The starting design is an antibody Fv set against a mostly helical face of its target, the bacterial HopJ type III effector protein.

Starting design: VH: QITLKESGPTLVKPTQTLTLTCTFSGFSLSDGVLGVSWIRQPPGKALEWLASIPFKTPNSNNPSLKSRLTVTKDTSKNQVVLTMTNMDPVDTATYYCARQHLPTLFISIFDIWGQGTLVTVSS VL: DIQMTQSPSSLSTSVGDRVTITCRASQDILNNLAWYQQKPGKAPKLLIYAADKLQSGVASRFSGSGSGTDFTFTISSLQPEDVATYFCQQSWSDSYTFGQGTKLEIK

Target: MTQELLKQLQSGTAKFADVIAFIDARYHHTPTAFSNGQQHNAATENQGSAKVFSFAQLNNLDRSQTLSLFAEHYAAVLATPEATDHQNIRQFMQHGWDGIRIKFEGSALTAK

Structure prediction before any mutation:
């Protein structure tokens, strides 16, 4: 269940690839366009983020819990506050769920 | 050496606005895993988190007090300012500022505290 | 909000005794729990974070355990300087909440 994944992330034993594998094992992904604050993502772009945000929304995760799913990439963003990479992480840090303009509920992930 | 110190009035009348300043040294809010938080403790009662200012993300406020709280920062002065409107005798408490730290990704703790300042609200 | 309930509310025991304090969360918070010590007239001091990790500079007689909803704080051998109020704090939610405290006294 989701709680075990979060425990592994807290302990540092899980990486972003493990999060994506966890989601892929349980859901069929449909590439989906979405907006996140000022970051606009086509259906051909940033679909790892689409998976994370859709999964987090289905599990009612708050901003901080959702950010942890980005694992080492969130840690890298925290270490480089002035950088402009990883815009989906940085925009979600700034705007949270209010900044997600196309909800992923039932559109990007469907249960296997 | 890391320190935080609260300053401001110790006596406020009901309906007035409280403004408290936290002056800190020995760390920077430019570090993405550090923040400053305001926590209060009414005499003999539990601690209550009020608000946090992290680097580069929006301030967060206790939802039950959201309409009354404003928290701002001046990074050039290493200061964080709490403003709380419409004070009432039930708001009498010791007000602390504390360093907020993320030792792991989403575990948040208050690892260094100021000495606190007692604010009494009475007519 | 996540409610944090401590037990007992007060405890009186002897120097050298083992002290156990519990904290229960109203929902699963994984290991997102910290323990603080507050001596009379003083600011809180962080002792334990992540349920079981000892903060730097804290005596090894203090320990924590638990996960999910039930957490335990232990002093292996009570010392006179340990007279204080102890409380837990959850950080699972961005709306941080504290337990009501357990007042520890020496008989």

All structures and outcomes here are computed predictions, not measurements. Numbering is sequential along each chain; binder residues are marked VH or VL, and unmarked residues are the target's.

VH L105 and VH F106 rest on target helices at A75, Q10 and S68, while CDR-H2 reaches P81, E82, M93 and Q94. VL L30 and VL W92 cover L6, and VL N32 and VL D94 hydrogen-bond to Q10 and S64, respectively. Each variant is made from the reference, the best design so far, and compared with it.

## Variant 1

VH K56 lies against P81, hydrogen-bonds to its backbone and forms a salt bridge with E82; VH S108 has no stable contact. Is predicted binding better with K to F at VH position 56 and S to R at VH position 108?

Prediction: Yes, better, and both replacements carry forward. VH F56 loses the lysine's contacts, while VH R108 hydrogen-bonds to S64. Arginine's reach may help, though neither replacement is tested alone.

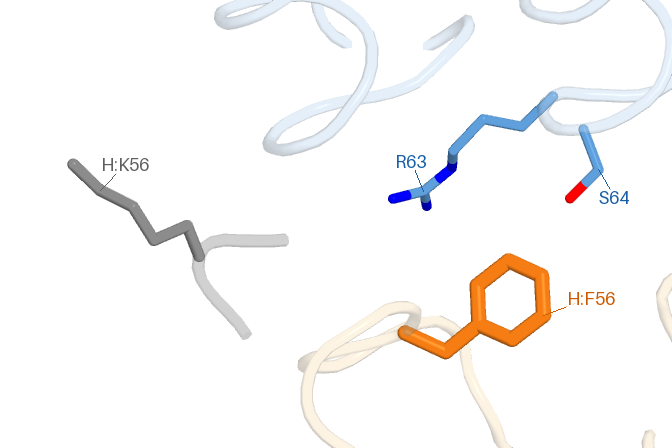
K to F at VH position 56, with the old binder overlaid on the new pose: old side chain gray, new orange, target R63 and S64 blue. These views use one predicted model apiece and draw its polar contacts as dashes; the text follows the consensus of the predictions, so the two can differ.

## Variant 2

VH N59 grazes R63, and VH F106 rests on L9, Q10 and S68. Compare the reference with N to Q at VH position 59 plus F to Q at VH position 106: which is expected to bind more tightly?

Prediction: Neither; they look equivalent, and the reference stays. VH Q59 has no lasting contact, but VH Q106 still meets Q10. This partly polar patch apparently accepts glutamine in place of a ring.

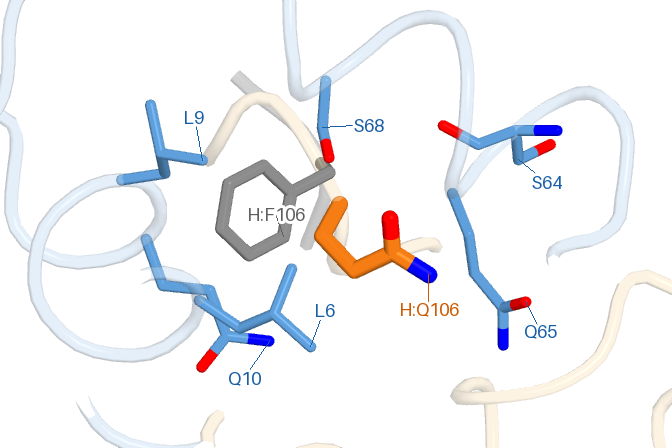
F to Q at VH position 106, with L9, Q10 and S68.

## Variant 3

VH F56 has no stable contact, and VL N31 hydrogen-bonds to Q10. True or false: F to Q at VH position 56 with N to Q at VL position 31 costs predicted binding?

Prediction: False; binding is retained, and the reference stands. VH Q56 touches P81 and M93, and its backbone hydrogen-bonds to Q94. VL Q31 only skims K7 and Q10, so gains and losses may cancel.

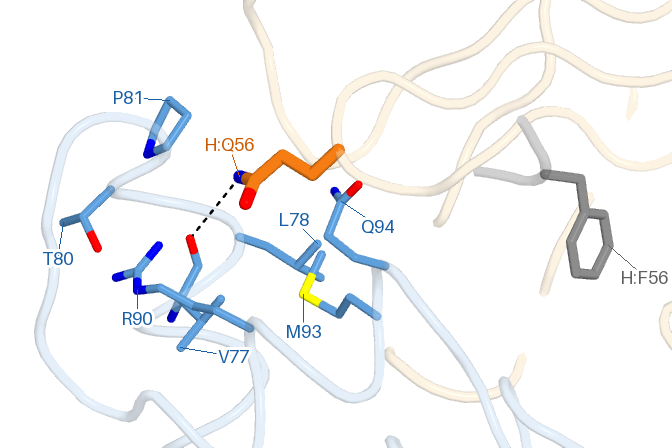
F to Q at VH position 56, old binder overlaid on the new pose, with P81, M93 and Q94.

## Variant 4

VH F55 has no steady partner, while VH F106 covers L9, Q10 and S68. Does F to E at VH position 55 with F to I at VH position 106 hurt or help modelled binding?

Prediction: It hurts greatly, and the pair is dropped. The binder cannot be placed reliably, so contacts offer no explanation. Added charge or isoleucine's branched shape could be responsible.

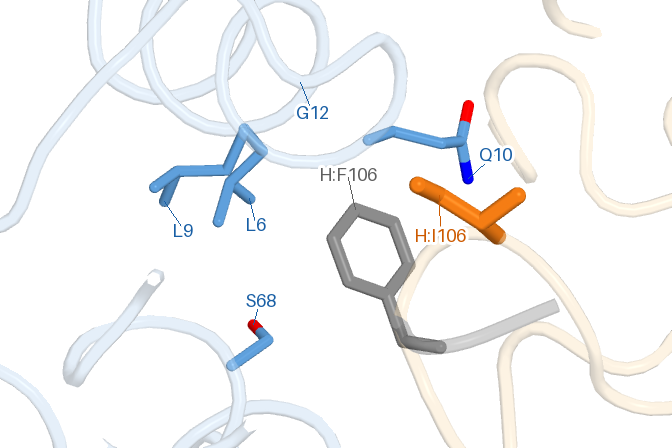
F to I at VH position 106, overlaid on the earlier pose, with L9, Q10 and S68.

## Variant 5

VH L105 sits among A71, Y74 and A75. VL W92 covers L6 and Q65, its backbone hydrogen-bonding to Q65. Is predicted binding better with L to N at VH position 105 and W to Q at VL position 92?

Prediction: No, far worse, so the reference stays. No dependable binding arrangement emerges. Smaller, polar amides probably cannot replace the nonpolar packing, though the two effects cannot be separated.

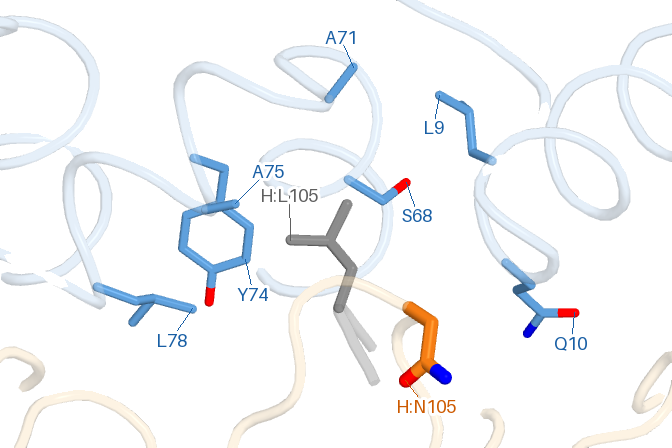
L to N at VH position 105, with A71, Y74 and A75.

## Variant 6

Neither VH S60 nor VL Y96 consistently touches the target. Compare the reference with S to D at VH position 60 plus Y to M at VL position 96: which is expected to bind more tightly?

Prediction: The variant, which becomes the reference. VH D60 forms a salt bridge with R63, and VL D94 gains a hydrogen bond to the R63 backbone. Engaging R63 may help; VL M96 has no stable contact but could act indirectly.

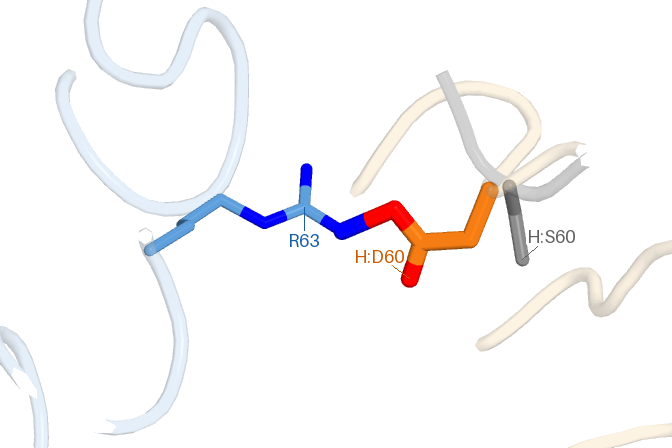
S to D at VH position 60, with R63.

## Variant 7

VH L105 contacts A71, Y74 and A75, and VH F106 contacts Q10 and S68. True or false: L to S at VH position 105 with F to L at VH position 106 costs predicted binding?

Prediction: True, some binding is lost, and neither is kept. VH L106 retains both partners, but VH S105 reaches only Y74. Serine is probably too small and polar to cover the alanines.

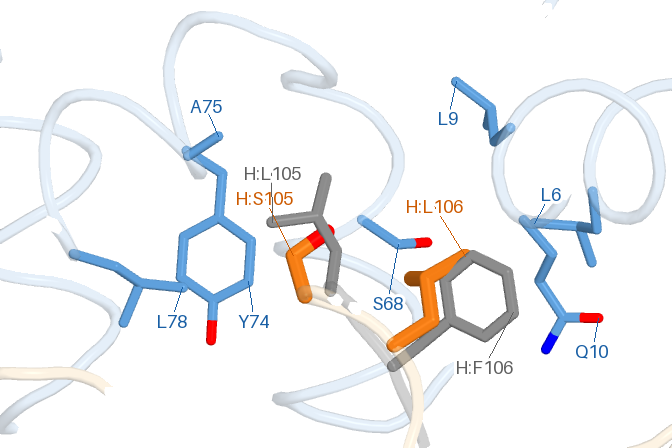
L to S at VH position 105 and F to L at VH position 106, with Q10, S68, Y74 and A75.

## Variant 8

VH F106 lies on Q10 and S68, while VL S93 brushes D62 and Q65. Does F to S at VH position 106 with S to L at VL position 93 hurt or help modelled binding?

Prediction: It hurts greatly, and the reference stands. VH S106 trades packing for a hydrogen bond to Q10. VL L93 grazes D62, and VL D94 loses its D62 packing and its bonds to the R63 and S64 backbone. Lost bulk and a disturbed VL loop may both contribute.

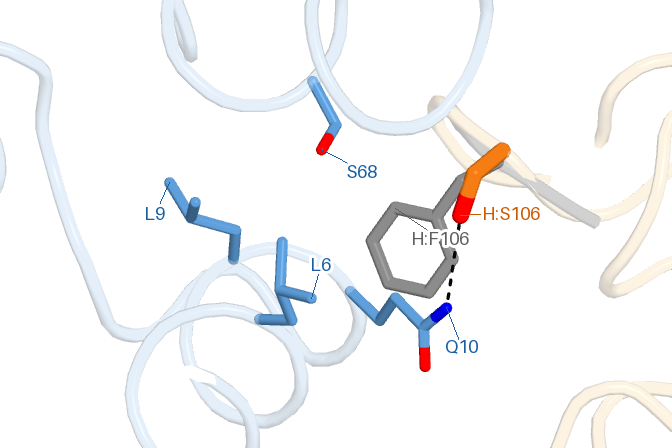
F to S at VH position 106, with Q10 and S68.

## Variant 9

VH P58 rests on Q94. VL D94 hydrogen-bonds to S64, to the R63 and S64 backbone and, through its own backbone, to D62. Is predicted binding better with P to H at VH position 58 and D to N at VL position 94?

Prediction: No, worse, and both are dropped. VH H58 adds contact with R63 and a bond to the Q94 backbone. VL N94 removes a like charge beside D62 but loses hold of R63. Aspartate may be the better acceptor for these backbone NH groups.

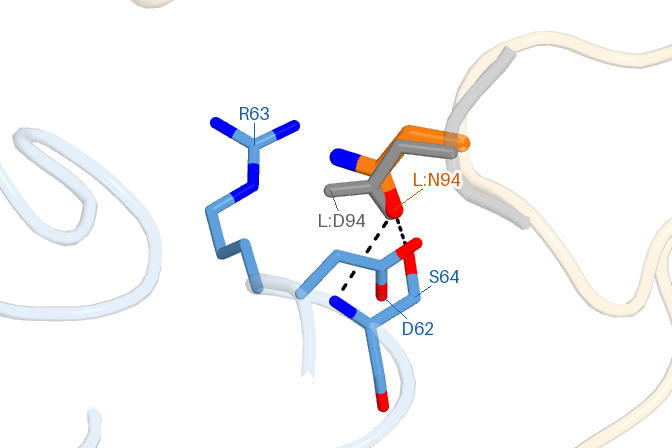
D to N at VL position 94, with D62, R63 and S64.

## Variant 10

VH F56 now lies against P81 and M93, while VH P103 has no stable contact. Compare the reference with F to L at VH position 56 plus P to L at VH position 103: which is expected to bind more tightly?

Prediction: Neither, so the reference stays. VH L56 keeps both partners, and VH L103 gains none. Leucine seems an adequate nonpolar substitute for the ring.

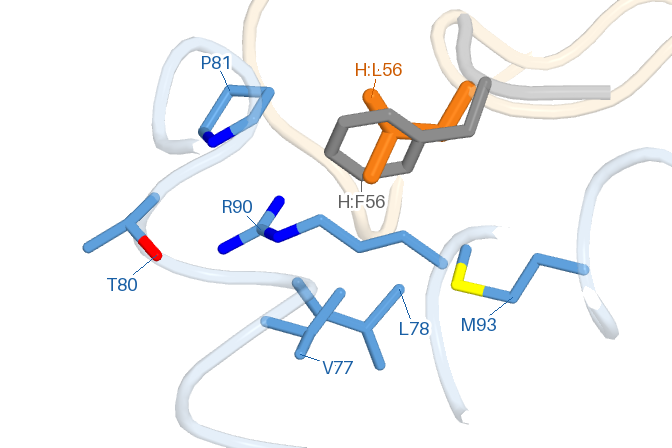
F to L at VH position 56, with P81 and M93.

## Variant 11

VH F56 touches P81 and M93, and VL N31 hydrogen-bonds to Q10. True or false: F to Q at VH position 56 with N to S at VL position 31 costs predicted binding?

Prediction: False; binding is retained, and the reference is unchanged. VH Q56 only brushes P81, R90, M93 and Q94, while VL S31 bonds to Q10 through its backbone. Neither old side chain appears essential.

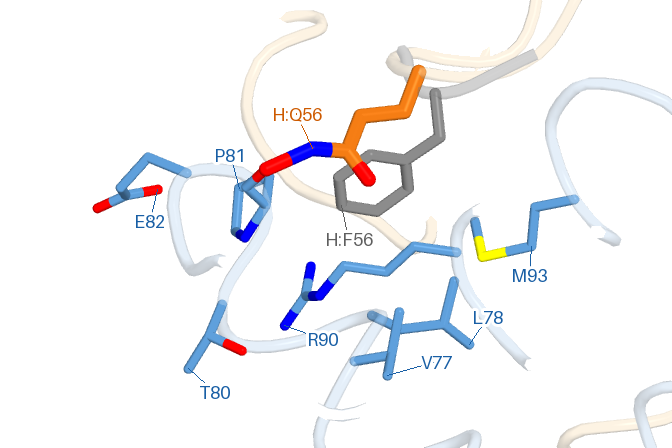
F to Q at VH position 56, with P81, R90 and M93.

## Variant 12

VH F55 rests on P81, and VH D60 pairs with R63. Does F to Y at VH position 55 with D to N at VH position 60 hurt or help modelled binding?

Prediction: Neither, and the reference stands. VH Y55 lies against L78 and M93, while VH N60 hardly reaches R63. Either the salt bridge matters little or the tyrosine compensates.

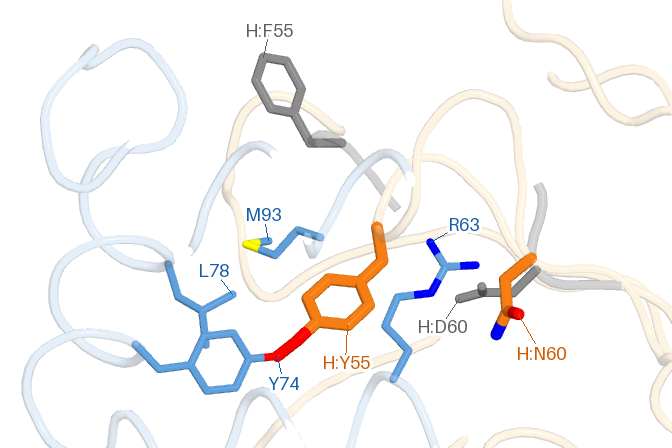
F to Y at VH position 55 and D to N at VH position 60, old binder overlaid on the new pose, with R63, L78 and M93.

## Variant 13

VH P58 touches Q94, and VL N31 hydrogen-bonds to Q10. Is predicted binding better with P to R at VH position 58 and N to L at VL position 31?

Prediction: No, about the same, so neither is kept. VH R58 meets Q94 but sits near the like-charged R63, and VH L105 loses Y74. VL L31 bonds to Q10 through its backbone, which may explain why leucine is tolerated.

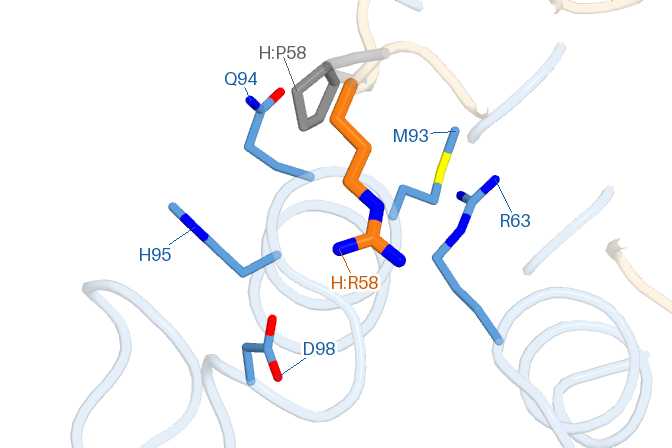
P to R at VH position 58, with R63 and Q94.

## Variant 14

VH R108 now only grazes S64, and VL N31 hydrogen-bonds to Q10. Compare the reference with R to G at VH position 108 plus N to Y at VL position 31: which is expected to bind more tightly?

Prediction: The reference, by far, and it stays. VH G108 has no stable contact. VL Y31 presses on K7 and Q10 and bonds to the K7 backbone, while VL D94 loses its bond to the S64 backbone. Glycine may loosen CDR-H3, or tyrosine's bulk may shift the binder.

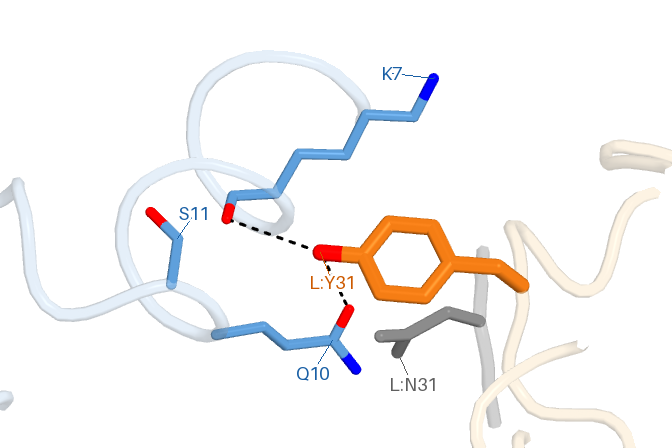
N to Y at VL position 31, with K7, Q10 and S11.

## Variant 15

VH P54 has no steady partner, and VH P58 rests on Q94. True or false: P to S at VH position 54 with P to L at VH position 58 costs predicted binding?

Prediction: False; the variant gains binding and becomes the reference. Neither new residue holds a contact, and VH T57 loses its packing against M93, so contacts do not explain the gain. Removing two rigid prolines may let CDR-H2 settle differently.

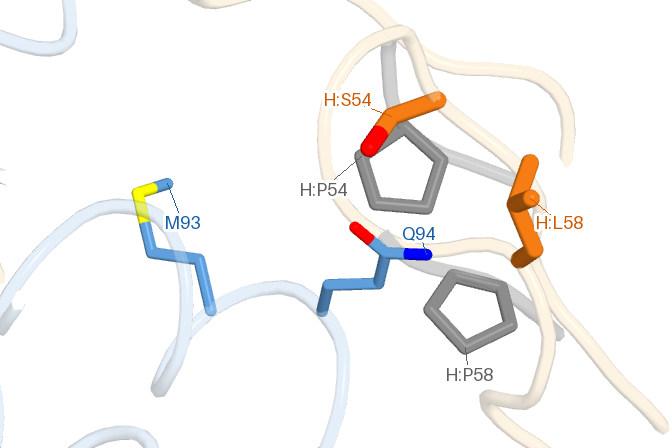
P to S at VH position 54 and P to L at VH position 58, with M93 and Q94.

## Variant 16

VH L105 covers A71, Y74 and A75, and VL L30 covers L6, K7 and Q10. Does L to F at VH position 105 with L to R at VL position 30 hurt or help modelled binding?

Prediction: It hurts greatly, and both are dropped. VH F105 leaves the alanines, contacting S68, Y74 and L78. VL R30 hydrogen-bonds to Q3 and keeps Q10 but loses L6 and K7. Leucine probably fits one or both patches better.

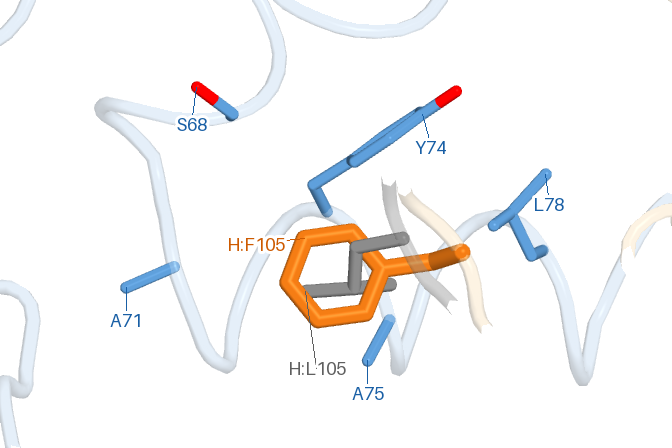
L to F at VH position 105, with S68, A71, Y74, A75 and L78.

## Variant 17

VL S93 skims D62 and Q65, while VL D94 hydrogen-bonds along D62, R63 and S64. Is predicted binding better with S to L at VL position 93 and D to Q at VL position 94?

Prediction: No, far worse, and the reference stands. VL L93 keeps the faint contacts, but VL Q94 retains only its backbone bond to D62. VL L30 loses L6, and VL W92 loses its bond to Q65. The larger side chains may displace CDR-L3.

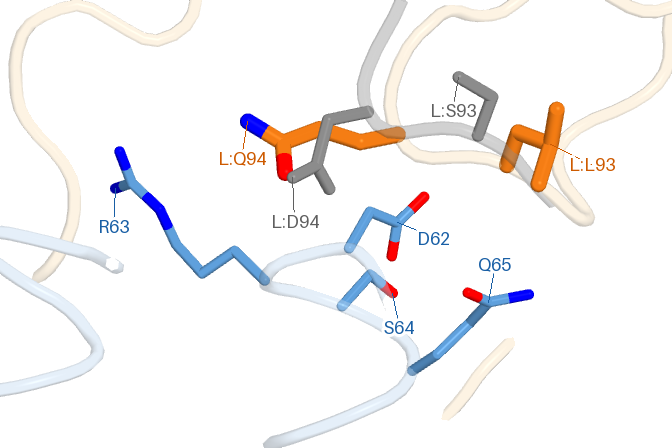
S to L at VL position 93 and D to Q at VL position 94, with D62, R63, S64 and Q65.

## What the target wants

Variant 15 is the best overall, with a confidently modelled interface and far better predicted binding than the start. It carries VH S54, VH F56, VH L58, VH D60, VH R108 and VL M96.

Final design: VH: QITLKESGPTLVKPTQTLTLTCTFSGFSLSDGVLGVSWIRQPPGKALEWLASISFFTLNDNNPSLKSRLTVTKDTSKNQVVLTMTNMDPVDTATYYCARQHLPTLFIRIFDIWGQGTLVTVSS VL: DIQMTQSPSSLSTSVGDRVTITCRASQDILNNLAWYQQKPGKAPKLLIYAADKLQSGVASRFSGSGSGTDFTFTISSLQPEDVATYFCQQSWSDSMTFGQGTKLEIK

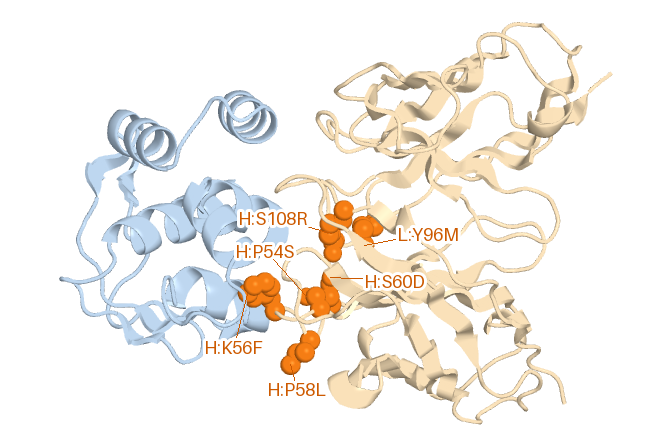
The final complex, target pale blue and binder pale orange, with side chains changed from the start as orange spheres.

The predictions favor nonpolar side chains fitted to the helices: VH L105 on A71, Y74 and A75, and VL L30 and VL W92 around L6. VH F106 covers L9, Q10 and S68, though glutamine appears acceptable there. The favored polar anchor is the short, acidic VL D94 at R63 and S64, beside a small VL S93. VL N31 and VL N32 hydrogen-bond to Q10.

CDR-H2 looks more forgiving. VH F56 ends up against V77, L78, P81 and M93, yet leucine and glutamine are tolerated in earlier variants. The predictions also favor keeping VH R108 and replacing both CDR-H2 prolines.

Because replacements come in pairs, individual blame is uncertain. Still, the predictions favor avoiding small polar or aromatic residues at VH position 105, serine or isoleucine at VH position 106, glutamate at VH position 55 and glycine at VH position 108. In VL, they argue against arginine at position 30, tyrosine at 31, glutamine at 92, leucine at 93 and amides at 94.